The target is a HicB family protein from Clavibacter.

Target sequence: MSTKTYALDITREGRWWMVYCAELDATTQATKLGEVEEMARDLIAGLRDIDETSFGLSMQVIMPSEVTAMLEAADRDEREAREAQRKAADERRAALASLHADFGIPVPEVAAMFEITKSRAYSLIRDHNGAGKQVKKTPAEPRKQSEFGLSLAG

Starting minibinder: MYRFIRDSFEASARRYRRFAERARESGGRDPELRELLRRSPRRLRQLREAARENGLPEEYREVLRHYREVRRALR

Predicted complex (target, then binder):
């Protein structure tokens, strides 16, 4: 069932939260942000002469542009950090897999070299090989051990 | 700014007028009317405060007039 939805822009002016509906070119206000939905429904239902439950609301609090820019930069930095962590984890897994695939070191010995469990080493190599279906002949090795617990990719 | 603020008063007056008509037709069994009345003390207090700050006593009185019509229809 499709229900009409009204978009609302919410801004702070003095002690009031101003609630603007562009479709109706109309505004209401509330003193508390938690009361904005009720005030918006009263506005729309009153002006359109319809039941307050017959429509949806899409509300957006408008922040100062410099705050929005700061939040966008933080989001961008978080994405870059996740990508860098994923890349590092991929590189570590590739190194472990190469020790086994290209240098012929058995996986239990790769585990010992890096002081991780055999189960962990098999998992890391499997995840690498799952990214490109794999296992032809025997791969080779060797590799470092530390940090592998933190390098799990997202 | 006064035009935007008056929208709140106009909307509220229309809602109470509409519900006064519904109350005369259906009495107090309308769940939406009961919810409206439950919220009205807070709603009217906010409108009174806004009216005081913006010099809109007539707009507030119009809302209050229709609210009283709802209450009268439910007697």
């Amino acid at each position: 069932m499709s229900t009409k939805t009204y978009a609302l822009d919410i801004t702070r002016e003095g002690r009031w939260w101003m609630v603007y509906c562009a479709e109706l070119d109309a505004t209401t206000q509330a003193t508390k942000l938690g009361e904005v939905e009720e005030m918006a429904r009263d506005l729309i239902a009153g002006l359109r002469d319809i039941d307050e439950t017959s429509f949806g609301l899409s509300m957006q609090v408008i922040m100062p542009s410099e705050v929005t820019a700061m939040l966008e930069a933080a989001d961008r930095d978080e994405r870059e950090a996740r990508e860098a962590q994923r890349k590092a984890a991929d590189e570590r897994r590739a190194a472990l897999a190469s020790l086994h695939a290209d240098f012929g070191i058995p996986v239990p010995e790769v585990a010992a070299m890096f002081e991780i469990t055999k189960s962990r080493a098999y998992s890391l190599i499997r995840d690498h090989n799952g990214a490109g279906k794999q296992v032809k002949k025997t791969p080779a090795e060797p590799r470092k051990q530390s940090e592998f617990g933190l390098s799990l990719a997202g | 700014m006064y035009r935007f603020i008056r929208d709140s008063f106009e909307a509220s007056a229309r809602r109470y007028r509409r519900f006064a008509e519904r109350a005369r037709e259906s009495g107090g069994r309308d769940p939406e009317l009961r919810e409206l009345l439950r919220r009205s003390p807070r709603r009217l207090r906010q409108l009174r405060e806004a009216a005081r700050e913006n010099g809109l006593p007539e707009e507030y009185r119009e809302v209050l007039r229709h609210y009283r019509e709802v209450r009268r229809a439910l007697r």

All structures and binding effects here are predictions drawn from computer models of the interface, not measurements.

## Round 1: E53M

The binder's E53, on helix 2, forms a salt bridge with target R15 and both hydrogen-bonds to and rests against target W16. Should E53M be expected to bind worse than the starting design, our first reference?

Yes, it is predicted to bind worse, and the change is dropped. The variant cannot be placed reliably on the target, but methionine lacks the carboxylate behind those polar contacts, which probably explains the loss.

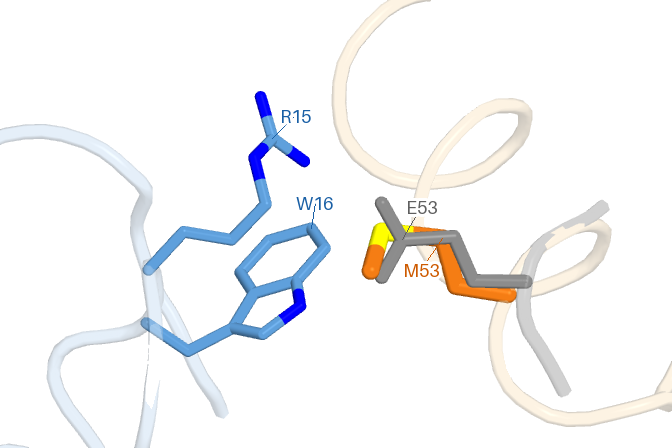
E53M beside target R15 and W16, with the old side chain in gray, the new one in orange and target residues in blue. Dashes in these pictures mark polar contacts in a single prediction; some don't hold up in repeat predictions, and the text doesn't count them.

## Round 2: F4W/E49S/E53D

The binder's loop residue F4 lies against target T27, while E49 and E53 on helix 2 pair with target R15, and E53 also holds target W16. Which way does predicted affinity move with F4W/E49S/E53D?

It stays about level, so the reference stands. W4 still meets T27, D53 keeps the contacts of E53, and S49 trades the salt bridge for contact with W16. Gains and losses may cancel, but this round cannot separate them.

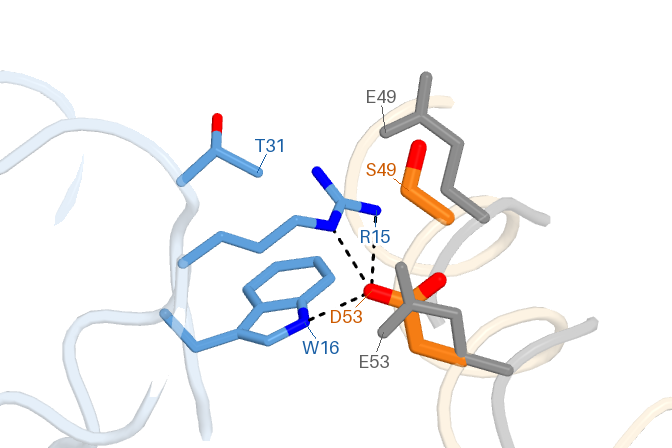
E53D and E49S with target R15, W16 and T31.

## Round 3: R18Y

On helix 1, binder R18 makes salt bridges with target D49 and D51 and a hydrogen bond to the backbone of target I50. Would R18Y disrupt modelled binding?

Yes, predicted binding weakens, and R18 stays. No dependable bound structure emerges, though a neutral ring seems a poor substitute for a positive charge beside this acidic loop.

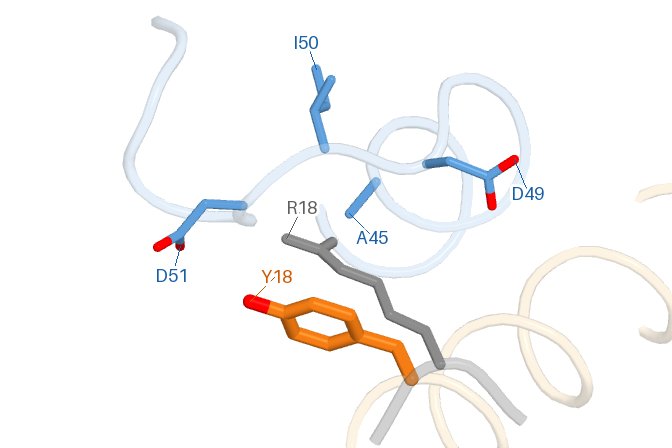
R18Y with target A45, D49, I50 and D51.

## Round 4: F4N

Binder F4 leans on T27, in a strand of the target. Does predicted binding go down after F4N?

No, it goes up in the model, and this variant becomes the reference. N4 only grazes T27. Elsewhere, binder Q46 gains a hydrogen bond to the backbone of target T31, and binder E32 no longer sits near the like-charged target D51, although binder R39 loses its salt bridge to target D42. The benefit may come from a small resettling of the binder, since N4's own contact does not explain it.

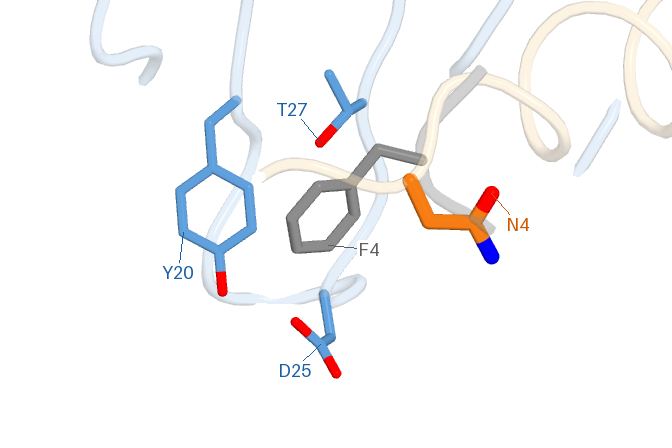
F4N with target Y20, D25 and T27.

## Round 5: R43Y

From helix 2, binder R43 lies against target M39 and D42 and forms salt bridges with target D42 and E52. What happens to binding if we go with R43Y?

It is predicted to get much weaker, so the change is discarded. The model finds no convincing placement. Tyrosine cannot balance the acids' charge, and its rigid ring may also fit badly here.

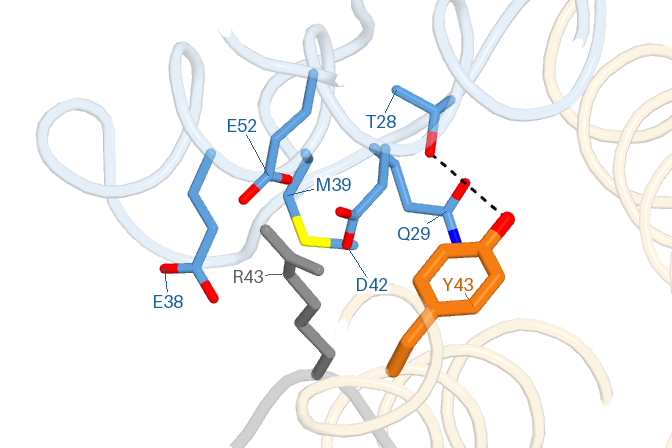
R43Y with target T28, Q29, E38, M39, D42 and E52.

## Round 6: Q46M

Binder Q46, on helix 2, hydrogen-bonds to target E35 and the backbone of target T31. Should the Q46M variant bind worse than the reference?

No, the prediction is about the same, and Q46 is retained. M46 nestles against target E35 and M39, so nonpolar contact plausibly makes up for the missing hydrogen bonds.

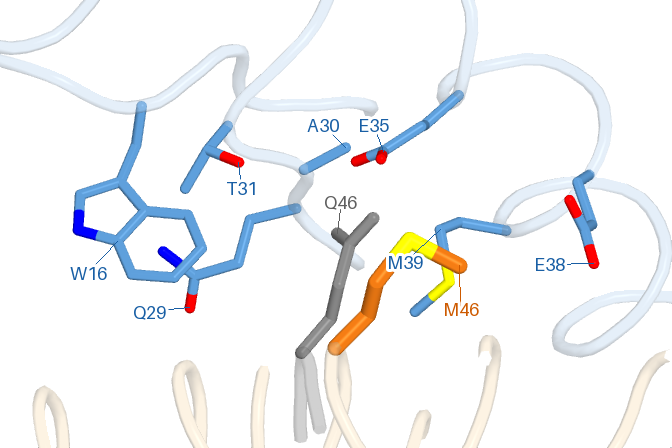
Q46M with target W16, Q29, A30, T31, E35, E38 and M39.

## Round 7: R15Q

The binder's own R15, on helix 1, stretches over target A45 and G46 and pairs with target D42 and E52. In which direction does affinity move with R15Q?

Sharply downward, by prediction, so the arginine remains. The variant's position on the target is uncertain. Glutamine is shorter and uncharged, which suggests that polarity alone does not satisfy these acids.

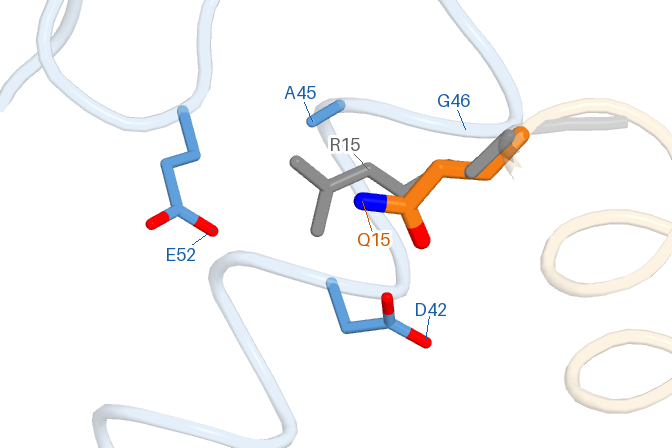
R15Q, laid onto the earlier design's pose, with target D42, A45, G46 and E52.

## Round 8: S8A

In the reference, binder S8 on helix 1 sits against target T28. Would S8A disrupt binding?

No, it enhances computed binding and is carried forward. A8 touches the same threonine, so the contacts alone give no reason. Alanine favors helices and has no hydroxyl to strip of water, either of which could help.

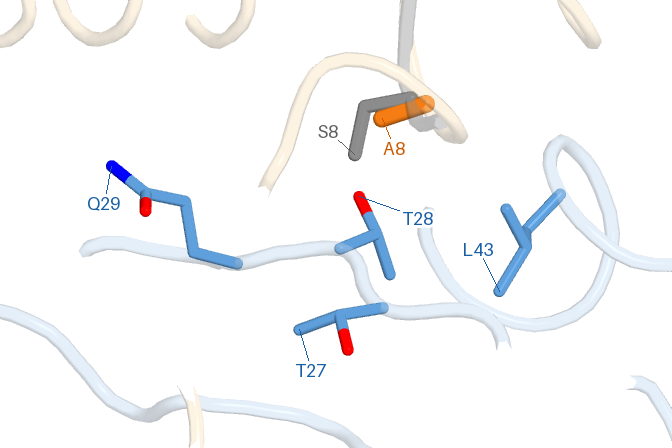
S8A with target T27, T28, Q29 and L43.

## Round 9: E53D

Binder E53 still engages target R15 and W16. After E53D on its own, does binding go down?

No, it is predicted to rise, and D53 joins the reference. The salt bridge to R15 survives, as do the hydrogen bond and packing with W16. A shorter acid may do the same job while giving up less flexibility. In round 2, the accompanying changes or the different background may have hidden this benefit.

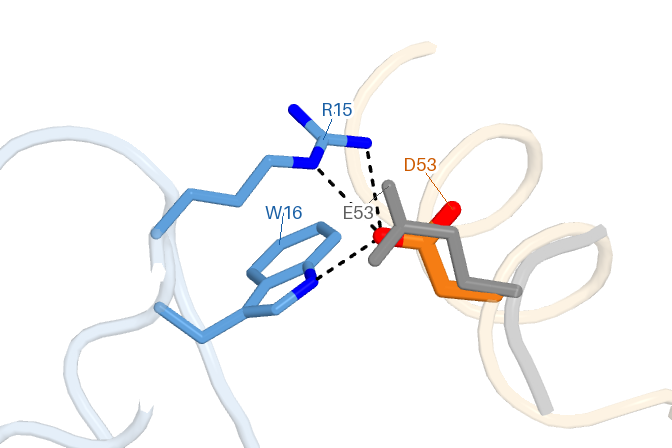
E53D with target R15 and W16.

## Round 10: N54F

Binder N54, on helix 2, only brushes target Q29. What becomes of binding with N54F?

It gets weaker in the prediction, so N54 stays. F54 reaches target W16 and M18, but binder S12 loses a hydrogen bond to target D42, and binder R43 its salt bridge to target E52. Despite some other new contacts, making room for the ring may shift the binder unfavorably.

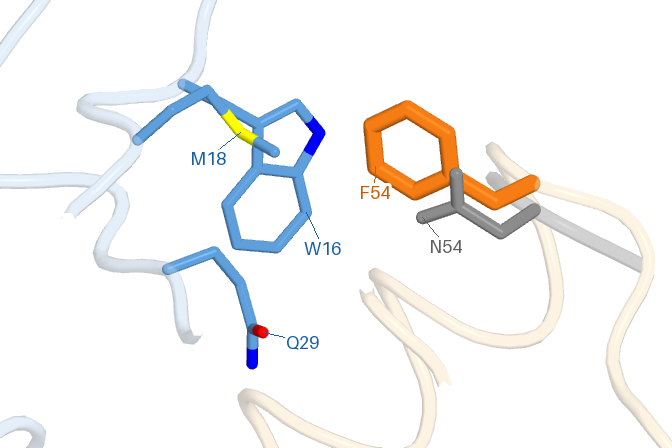
N54F with target W16, M18 and Q29.

## Round 11: A8S

Binder A8 rests on target T28. Should A8S, which restores the serine, bind worse than the reference?

Yes, it is expected to, and alanine is kept. S8 still contacts T28, while binder D7 loses touch with target A26. As in round 8, a plain methyl group appears to suit this spot better than a polar one.

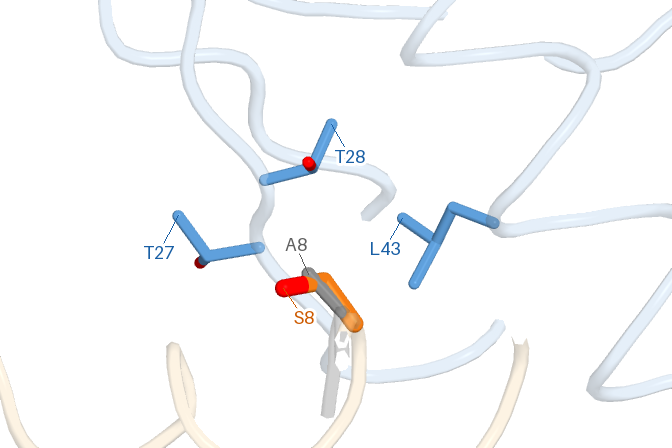
A8S with target T27, T28 and L43.

## Round 12: A8F

A8F puts an aromatic ring where the binder's methyl group meets target T28. Where does affinity go?

Steeply down, according to the model, leaving the reference as it is. No trustworthy complex is obtained; the likeliest explanation is too little room between helix 1 and the target strand.

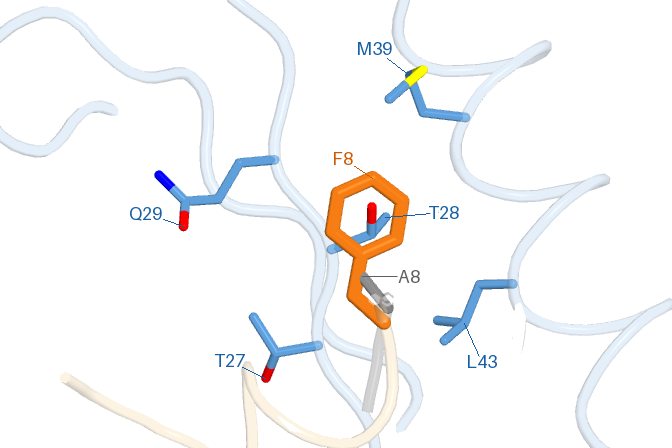
A8F with target T27, T28, Q29, M39 and L43.

## Round 13: D53L

Binder D53 pairs with target R15 and lies against target W16, hydrogen-bonding to it. Would D53L disrupt binding?

Yes, severely in the prediction, so D53 stays. L53 still touches W16 but makes neither polar contact. Binder E49 also lets go of target R15, and binder A50 of W16. Together with E53M, this suggests that hydrophobic contact cannot replace an acid here.

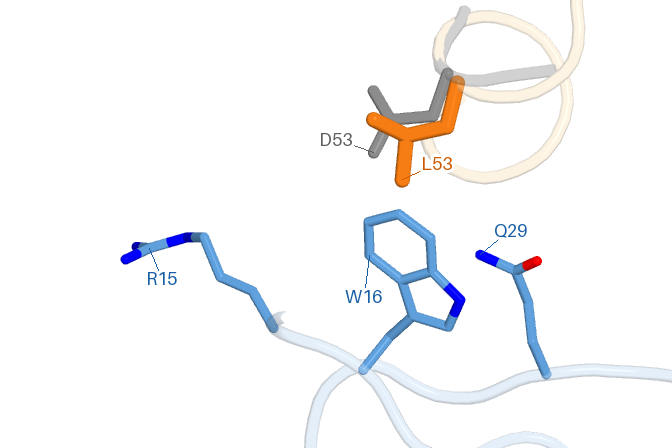
D53L with target R15, W16 and Q29.

## Round 14: Y2R/D7S/R42L

The binder's loop residue Y2 has no lasting contact with the target. Its D7, on helix 1, touches target A26, and its R42, on helix 2, touches target E35 and pairs with target E38. Does binding fall after Y2R/D7S/R42L?

No, predicted binding rises, and all three changes enter the reference. R2 remains unengaged, S7 keeps A26 and adds a hydrogen bond to the backbone of target T27, and L42 lies against E35 and E38. The new hydrogen bond may help, as may removing an acid near an acidic surface, but no single change can be credited.

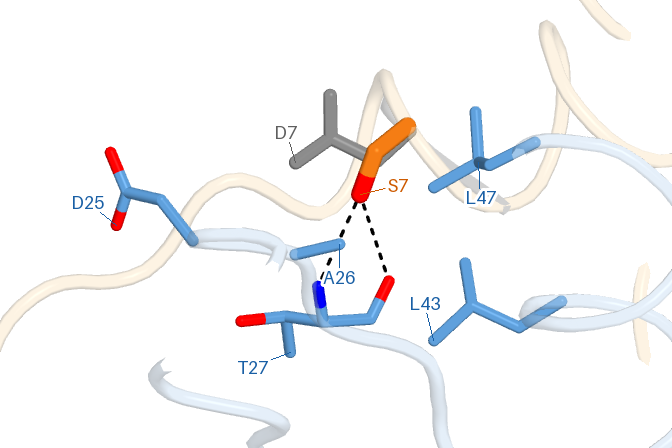
D7S with target D25, A26, T27, L43 and L47.

## Round 15: R43L

Binder R43 now forms salt bridges with target E38, D42 and E52 while resting on target M39 and D42. What happens if we go with R43L?

Computed binding weakens, and R43 is kept. Leucine preserves the packing but none of the salt bridges. Along with R43Y, this points to charge as an important part of arginine's contribution.

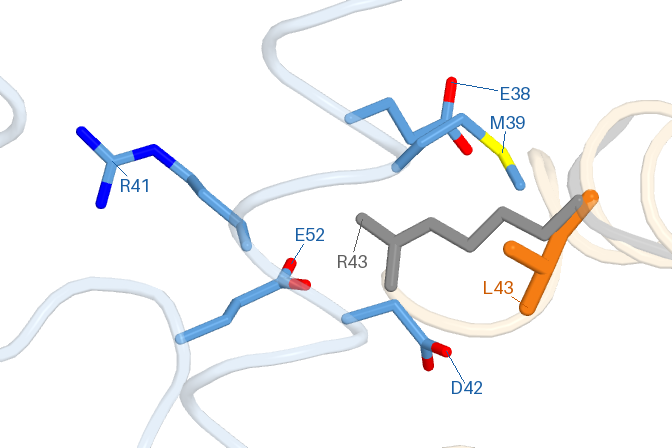
R43L with target E38, M39, R41, D42 and E52.

## Round 16: A8V

A8V places a branched side chain where binder A8 meets target T28. Should this variant bind worse than the reference?

Yes, far worse by prediction, so A8 remains. V8 still touches T28, but binder S12 loses its hydrogen bond to target D42, and binder L42 parts from target E35 and E38. Even modest extra bulk may pry the interface open, and valine is also less suited to a helix.

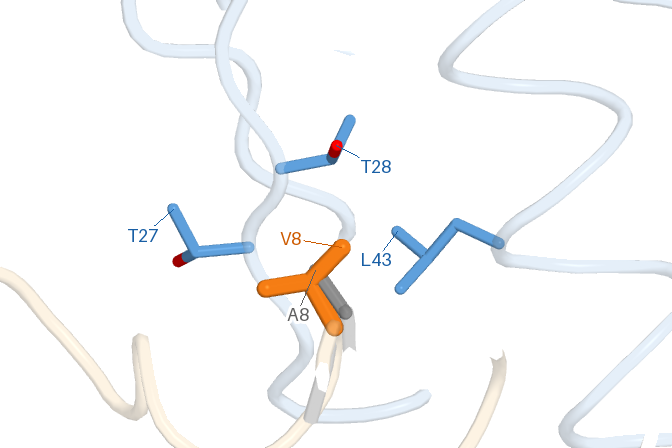
A8V with target T27, T28 and L43.

## What the target wants

The best design comes from round 14 and carries Y2R/F4N/D7S/S8A/R42L/E53D. It is predicted to bind far better than the start, and its interface is modelled with confidence.

Final sequence: MRRNIRSAFEASARRYRRFAERARESGGRDPELRELLRRSPLRLRQLREAARDNGLPEEYREVLRHYREVRRALR

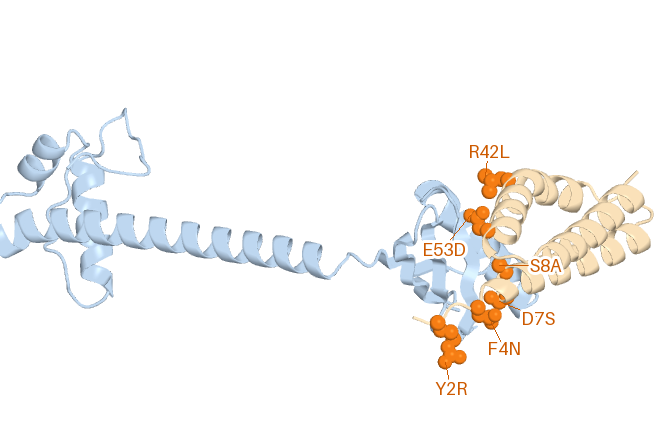
The final complex, with the target in pale blue, the binder in pale orange and side chains that differ from the start as orange spheres.

The predictions favor arginines at binder positions 15, 18 and 43, facing the acidic surface made by target E38, D42, D49 and E52. Every neutral replacement tried at those positions lowers predicted binding. Beside target R15 and W16 the charge preference reverses: binder position 53 does best with an acid, aspartate ahead of glutamate.

Along the target strand, the models favor small side chains. Alanine is the best residue tried at binder position 8. Asparagine is preferred to phenylalanine at position 4, and in the final complex it hydrogen-bonds to the target backbone at D25 and T27. Binder S7 and L42 are supported only as part of a combined change, while position 46 accepts glutamine or methionine.

The predictions argue against anything larger than alanine at binder position 8, phenylalanine at 54, and exchanging the salt bridges at 43 or 53 for hydrophobic contact.